Fitting a minibinder to a Plakobranchidae reverse transcriptase

The surface this binder covers is a mostly helical face of a reverse transcriptase from Plakobranchidae. Leucines, isoleucines and aromatic rings make up much of it, with charged and polar side chains among them. The binder is a 66-residue miniprotein with three helices.

The target, which may be a single domain of the protein: MPSVVQTVASNKAIAGTLLQQHEGTLHPCFYASRILKDRERNYAIIELEMLAIIFALDKFSKYLLMKPFLIQTDHAPLSFLKENKSKNARLTRWALAIQQHSFSVQHIKGSNNILSDTLSRMT

The starting binder: SYHLTDKEFKDQLDILKDRFKKAKTENEKLVVIILAILFYAQFGGNVDEELREEFEEFIDDFFKNQ

Structure prediction before any mutation:
């Protein structure tokens, strides 16, 4: 049963939560968030969503050691890399290669992302 | 602009290499490689070519051992 890492980003903050299945239902177990650094406030939204994934994977890495996991985000930055919209062929090959592992990325609507309230409280 | 200095980029590469060397499970290694790919995609465009190639080789080496 895969763990789920949900991430969001805004122009003010990034956040992630780790959800684990318990009796057929996903439950939030851990979360982390931080305010953007000054240099990060100028990033485009897709770059902020990449940053949120990096942040969440780093914070939760010890809980992901032995289990497959799924990343859910408002955008799908790895999907952009896999769809060959990048002019860098190496990034495309790497994105395709990681699809063979216990790792995937999904886009979900903001209304289904439990972190939306967390980011609102940080403004 | 979305820049790291060459030193900041090299420092992150060294951290990622150390984490990979110490990793004991396939999932730990996979997390490091995902971080490296995303970090490279975000920050790799404005650094020295030799440093960029070192980063690329680090990621490529993981996939050669499959």
């Amino acid at each position: 049963m895969p763990s789920v890492v949900q991430t969001v980003a805004s122009n003010k903050a990034i956040a992630g939560t780790l959800l684990q299945q318990h009796e057929g239902t996903l439950h939030p177990c851990f979360y982390a968030s931080r305010i953007l650094k000054d240099r990060e406030r100028n990033y485009a939204i897709i770059e902020l969503e990449m940053l949120a994934i990096i942040f969440a994977l780093d914070k939760f890495s010890k809980y992901l050691l032995m289990k497959p996991f799924l990343i859910q985000t408002d955008h799908a930055p790895l999907s952009f890399l896999k769809e060959n919209k990048s002019k860098n062929a190496r990034l495309t090959r790497w994105a395709l290669a990681i699809q063979q592992h216990s790792f995937s990325v999904q886009h979900i609507k903001g209304s289904n992302n439990i972190l939306s309230d967390t980011l609102s409280r940080m403004t | 602009s979305y820049h790291l200095t060459d030193k900041e980029f090299k420092d992150q590469l060294d951290i990622l290499k150390d984490r990979f060397k110490k990793a004991k499970t396939e999932n730990e290694k996979l997390v490091v490689i995902i971080l490296a790919i995303l970090f490279y995609a975000q920050f790799g465009g404005n650094v020295d070519e030799e440093l960029r190639e070192e980063f690329e080789e680090f990621i490529d080496d993981f996939f050669k051992n499959q």

Nothing here has been measured in the lab, and all structures and effects on binding are a model's predictions. Each round makes one or more substitutions in the working design, the best binder so far, and is judged against it. At the outset, the model cannot place the binder on the target with confidence.

Round 1 tries Glu8Thr + Asn27Glu, in the binder's first and second helices, where no contacts can yet be assigned. The pair is predicted to be deleterious and is dropped. It moves a negative charge from one helix to the other, but placement remains uncertain, so contacts cannot explain the result.

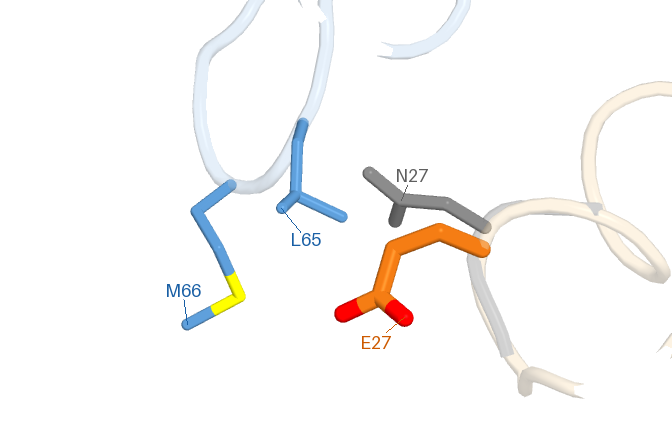
Asn27Glu near target Leu65 and Met66, with the old binder laid onto the new pose, the old side chain gray, the new one orange and target residues blue. These views use one predicted model apiece and draw its polar contacts as dashes; the text goes by what most predictions agree on, which may be fewer bonds.

Round 2 makes Tyr2Pro in the binder's opening loop, where the tyrosine has no known partner. The substitution is predicted to be neutral and is not kept. Proline restricts the backbone, but the binder still has no reliable position.

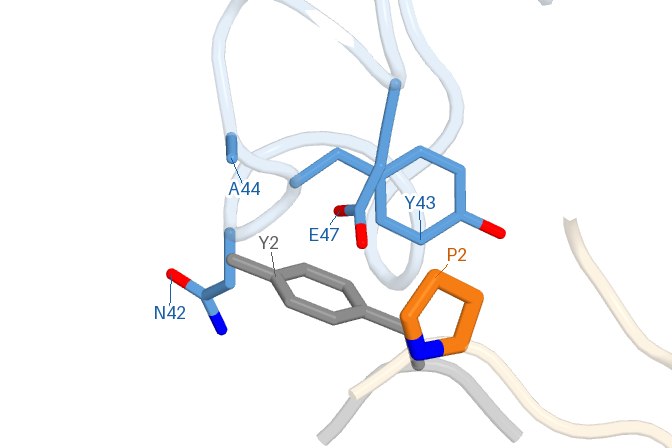
Tyr2Pro beside target Asn42, Tyr43, Ala44 and Glu47.

Round 3 replaces two acidic residues of the third helix, neither with assignable contacts, through Glu56Arg + Asp60Gln. Computed binding goes down, and the starting sequence stays. The helix becomes less negative, though without a trustworthy complex the cause is open.

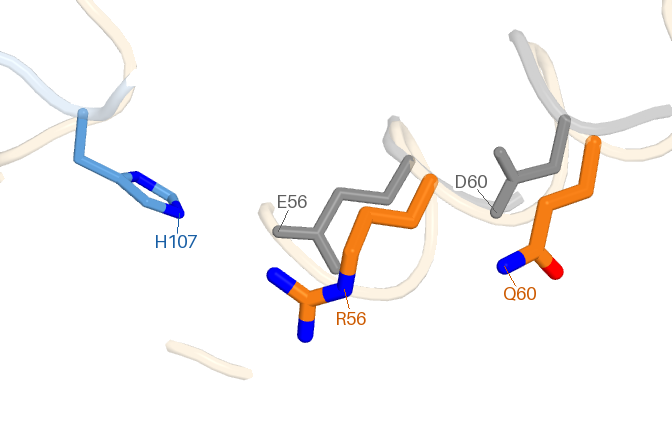
Glu56Arg + Asp60Gln near target His107, with the old binder laid onto the new pose.

Round 4 combines Tyr2Pro + Val31Ile + Ile34Leu, the latter two in the second helix. None of the old residues has defined contacts. The combination is computed to be favorable and becomes the working design, now confidently placed. Pro2 rests against target Tyr43 and Glu47, Ile31 against target Ser61, Leu64 and Phe69, and Leu34 against target Leu57, Leu78 and Phe103. The reshaped hydrophobic side chains plausibly fit this nonpolar patch better. Proline alone was not enough, but no single substitution can be given the credit.

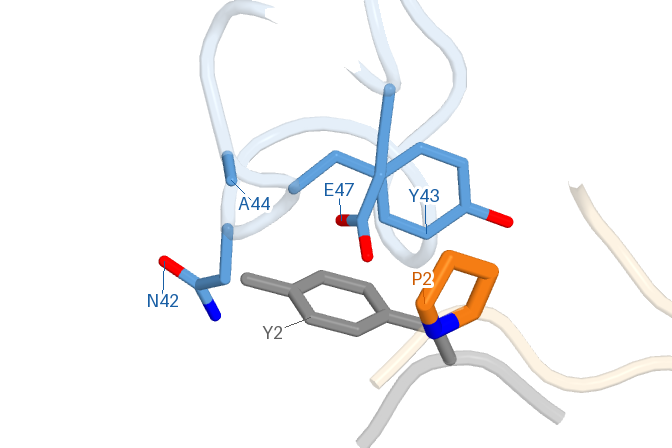
Tyr2Pro with target Asn42, Tyr43, Ala44 and Glu47.

Round 5 tests Leu34Gln, changing the residue that meets target Leu57, Leu78 and Phe103. The variant is predicted to bind more weakly, so leucine stays. The binder's placement becomes uncertain again, probably because a polar amide is costly to bury among side chains that offer it no hydrogen bonds.

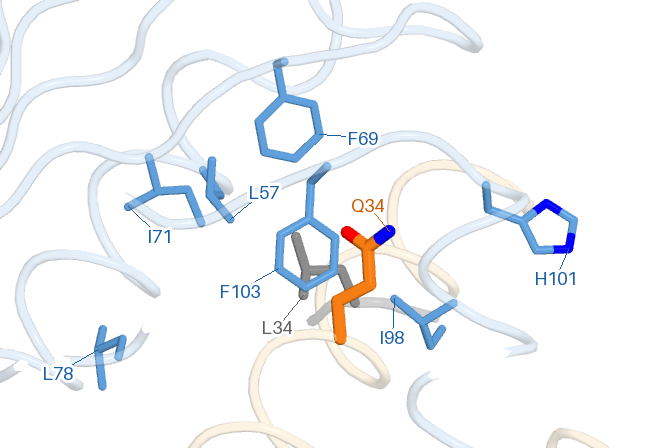
Leu34Gln among target residues including Leu57, Leu78 and Phe103.

Round 6 makes Glu28Ala in the second helix, where the glutamate lies against target Leu65. The change is predicted to be tolerated, with no gain, and is not adopted. Alanine only grazes that leucine, suggesting that neither the fuller contact nor the charge matters much.

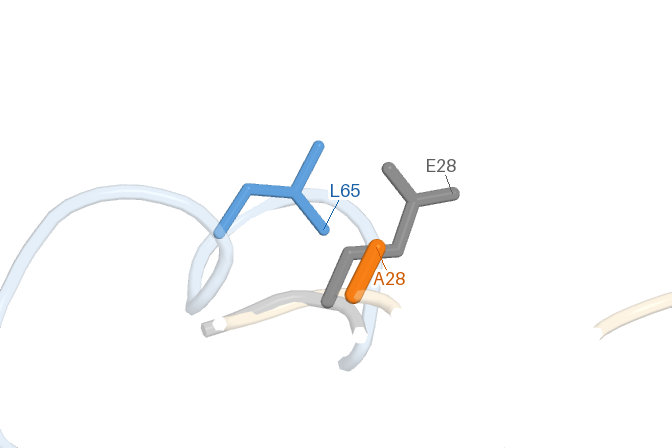
Glu28Ala next to target Leu65.

Round 7 pairs Tyr40Phe + Phe63Leu. Tyr40, in the second helix, touches target Leu91 and Trp94, while Phe63, in the third, covers target Trp94, Ala97 and Ile98. The pair is computed to be unfavorable and is discarded. No dependable complex emerges. Losing the hydroxyl at 40 or the ring at 63 may loosen the fit around the tryptophan, but the effects cannot be separated.

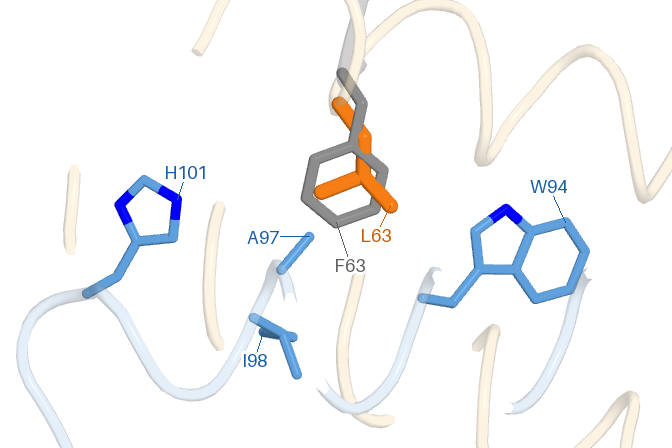
Phe63Leu facing target Trp94, Ala97, Ile98 and His101.

Round 8 tries Glu56Gly. This third-helix glutamate forms a salt bridge with target Arg90 and leans on target Trp94. Computed binding goes down, and glutamate is retained. The variant cannot be placed reliably. Glycine has no side chain for either contact and tends to destabilize helices, and both could contribute.

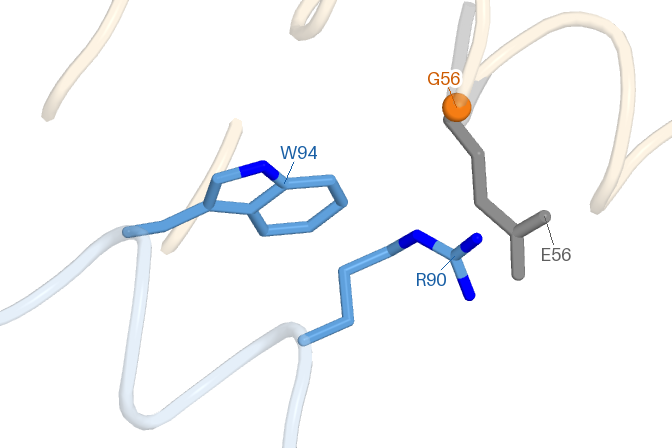
Glu56Gly by target Arg90 and Trp94, with the variant laid onto the earlier design's pose.

Round 9 makes Glu56Ile + Ile59Glu, altering the same glutamate and an isoleucine one turn along that also touches target Trp94. This is predicted to be severely damaging and is rejected. The binding arrangement is again unclear. A likely reading is that the chemistry is now reversed, with hydrocarbon facing the target's arginine and a charge facing its tryptophan.

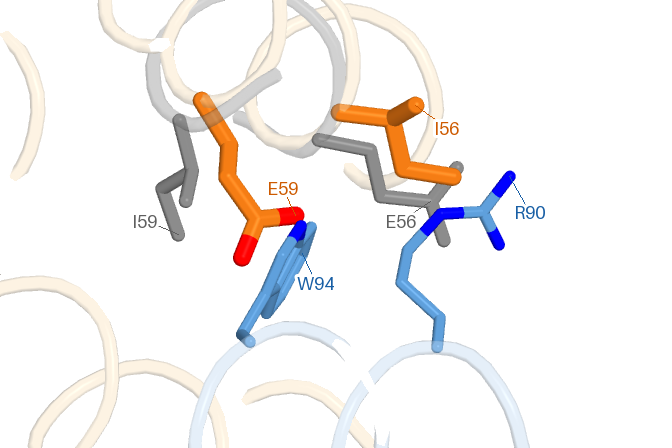
Glu56Ile + Ile59Glu by target Arg90 and Trp94, overlaid on the earlier design's pose.

Round 10 turns to the first helix with Arg19Val. The arginine makes a salt bridge to target Asp58 and a hydrogen bond to target Ser61. The substitution is predicted to be deleterious and is set aside. Its contacts cannot be assigned, but a short, nonpolar valine could supply neither interaction, which may explain the loss.

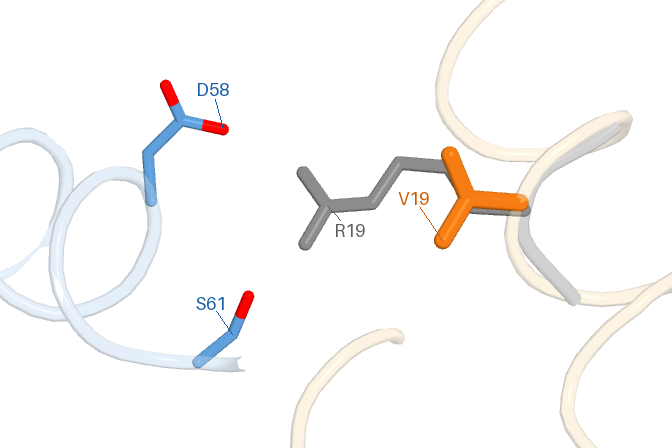
Arg19Val near target Asp58 and Ser61, overlaid on the earlier design's pose.

Round 11 tries Arg19Gln, replacing the same partner of target Asp58 and Ser61. This variant is also predicted to bind more weakly, so arginine remains. Glutamine can form hydrogen bonds, yet the binder has no settled position. Together, the two rounds suggest that this site needs arginine's charge or reach.

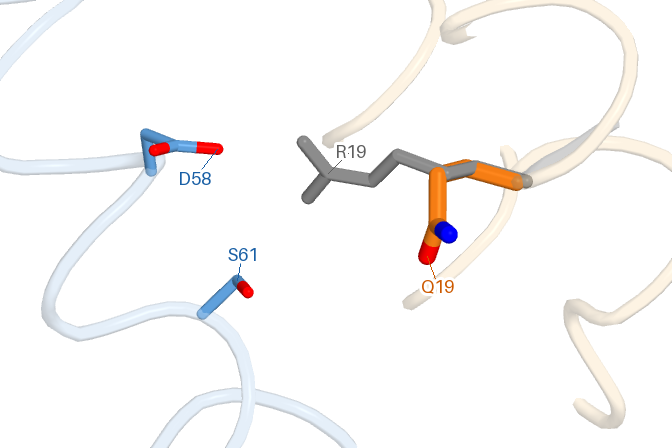
Arg19Gln near target Asp58 and Ser61, overlaid on the earlier design's pose.

Round 12 combines Leu30Val + Tyr40Thr + Asp60Ala. Leu30 touches target His101, and Tyr40 meets target Leu91 and Trp94. Asp60 forms salt bridges with target Arg90 and Arg93 and a hydrogen bond with target Trp94. The set is computed to be unfavorable and is dropped. Placement becomes doubtful. Every side chain shrinks, so lost packing, lost polar bonds or both could be responsible.

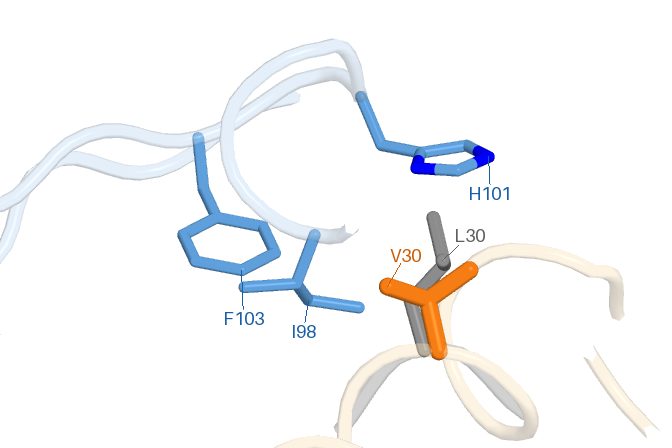
Leu30Val near target Ile98, His101 and Phe103, overlaid on the earlier design's pose.

Round 13 makes Gln42Leu in the second helix. The glutamine sits against target Glu47 and Met50 and hydrogen bonds to that glutamate's backbone. Computed binding goes up sharply, and this becomes the working design. Leucine gives up the hydrogen bond, keeps both neighbors and also reaches target Leu51. The site appears to reward burying hydrocarbon more than a polar bond that water could equally provide.

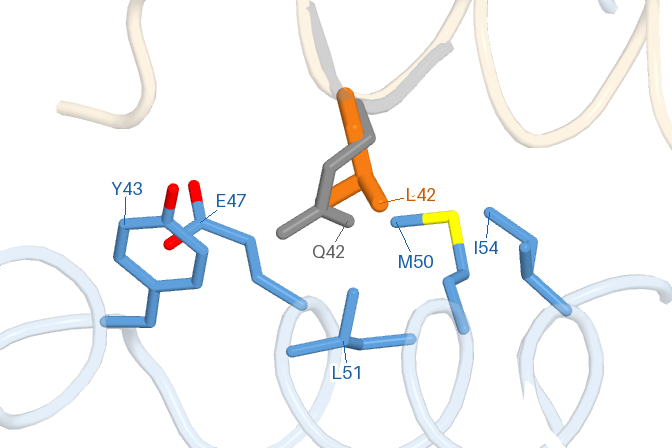
Gln42Leu among target Tyr43, Glu47, Met50, Leu51 and Ile54.

Round 14 tries Glu8Trp + Phe62Tyr + Gln66Leu. Glu8 forms a salt bridge with target Arg39, while Phe62 and Gln66, at the binder's far end, only brush target His101. The trio is predicted to be strongly deleterious and is not kept. Leu66 now lies against the histidine, but Trp8 and Tyr62 find no lasting partner. Elsewhere, binder Pro2 loses target Tyr43 and Glu47, and binder Ile37 loses target Ile98. Removing the salt bridge may let the binder shift, though no substitution is tested alone.

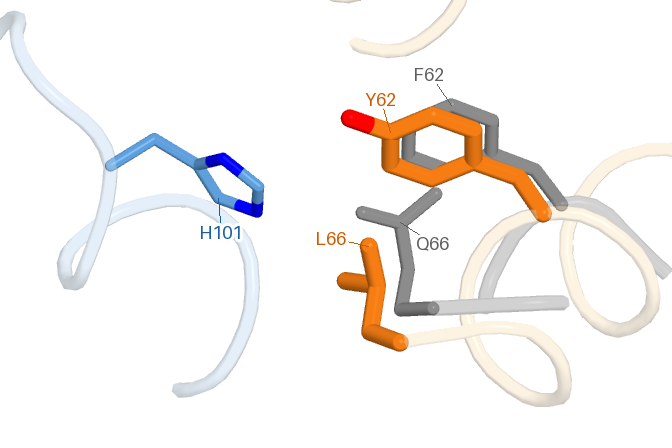
Phe62Tyr + Gln66Leu beside target His101.

Round 15 pairs Leu35Ile + Phe43Tyr in the second helix. Leu35 contacts target Ile54 and Leu57, and binder Phe43 just skims the target's Tyr43. The variant is predicted to bind much more tightly and takes over as the working design. Ile35 keeps the same partners, while the new tyrosine settles against target Tyr43 and hydrogen bonds to it. That bond is an appealing explanation, but a better fit from isoleucine could also contribute.

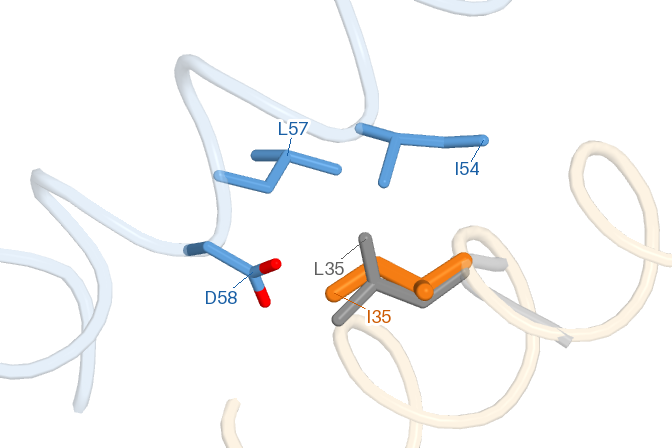
Leu35Ile against target Ile54, Leu57 and Asp58.

Round 16 makes Phe63Tyr, adding a hydroxyl to the ring that covers target Trp94, Ala97 and Ile98. It is predicted to be neutral, and phenylalanine stays. Tyrosine keeps the tryptophan and alanine contacts but loses the isoleucine, so either aromatic ring seems adequate here.

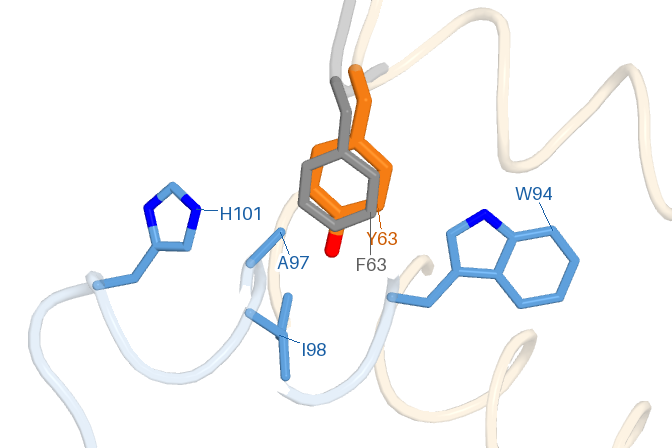
Phe63Tyr facing target Trp94, Ala97, Ile98 and His101.

Round 17 tries Leu4Tyr + Glu28Tyr. Leu4, in the opening loop, touches target Arg39, and Glu28 touches target Leu65. The pair is computed to be highly unfavorable and is discarded. Both tyrosines keep those partners and Tyr28 adds target Ser61, but binder Ile33 loses target Ile98. The bulky rings may nudge the binder out of position, although the contacts do not fully explain so large a drop.

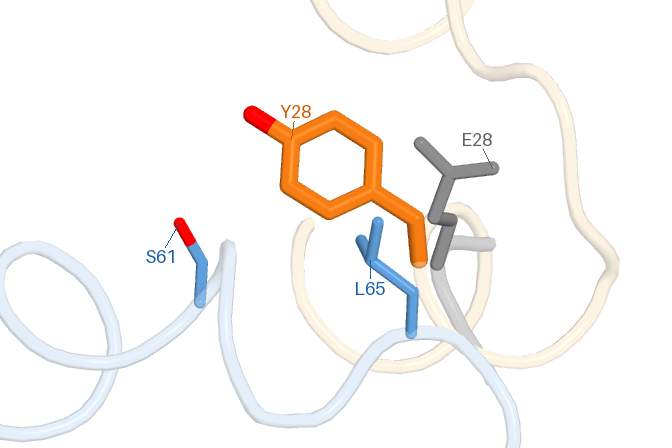
Glu28Tyr next to target Ser61 and Leu65.

The best design overall comes from round 15. It carries Tyr2Pro + Val31Ile + Ile34Leu + Leu35Ile + Gln42Leu + Phe43Tyr, has a confidently modelled interface, and is predicted to bind far more tightly than the start.

Its sequence: SPHLTDKEFKDQLDILKDRFKKAKTENEKLIVILIAILFYALYGGNVDEELREEFEEFIDDFFKNQ

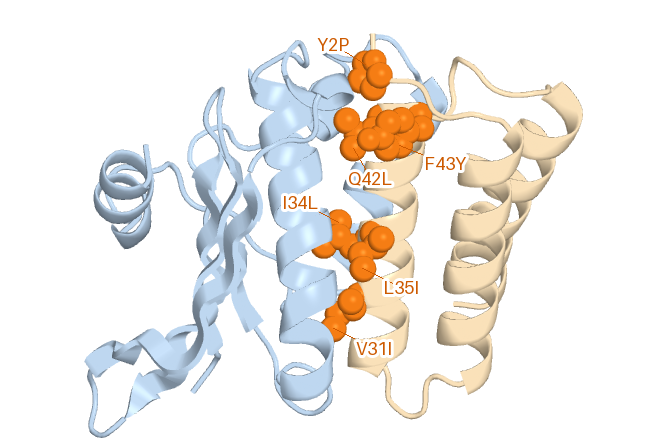
The whole final complex, with the target pale blue, the binder pale orange and side chains that differ from the start as orange spheres.

Against this target, the predictions favor a hydrophobic second helix at the center of the interface. Binder Ile31, Leu34, Ile35, Leu38 and Leu42 cover a nonpolar strip that includes target Met50, Leu51, Ile54, Leu57 and Leu64. The clearest evidence is at binder positions 34 and 42, where leucine is favored over glutamine in direct comparisons. Binder Ile37, Tyr40, Ile59 and Phe63 form another cluster around target Trp94, with phenylalanine or tyrosine acceptable at 63.

Around that core, the predictions favor complementary charges: binder Arg19 for target Asp58, binder Glu56 and Asp60 for target Arg90, and binder Glu8 for target Arg39. Of these, only positions 19 and 56 are tested alone. Binder Pro2 and Tyr43 both meet the target's Tyr43, and each arrives as part of a favorable combination. The predictions argue against putting polar side chains into the hydrophobic patches and against removing the salt bridges. More tentatively, they discourage adding large aromatic rings at binder positions 4, 8 and 28.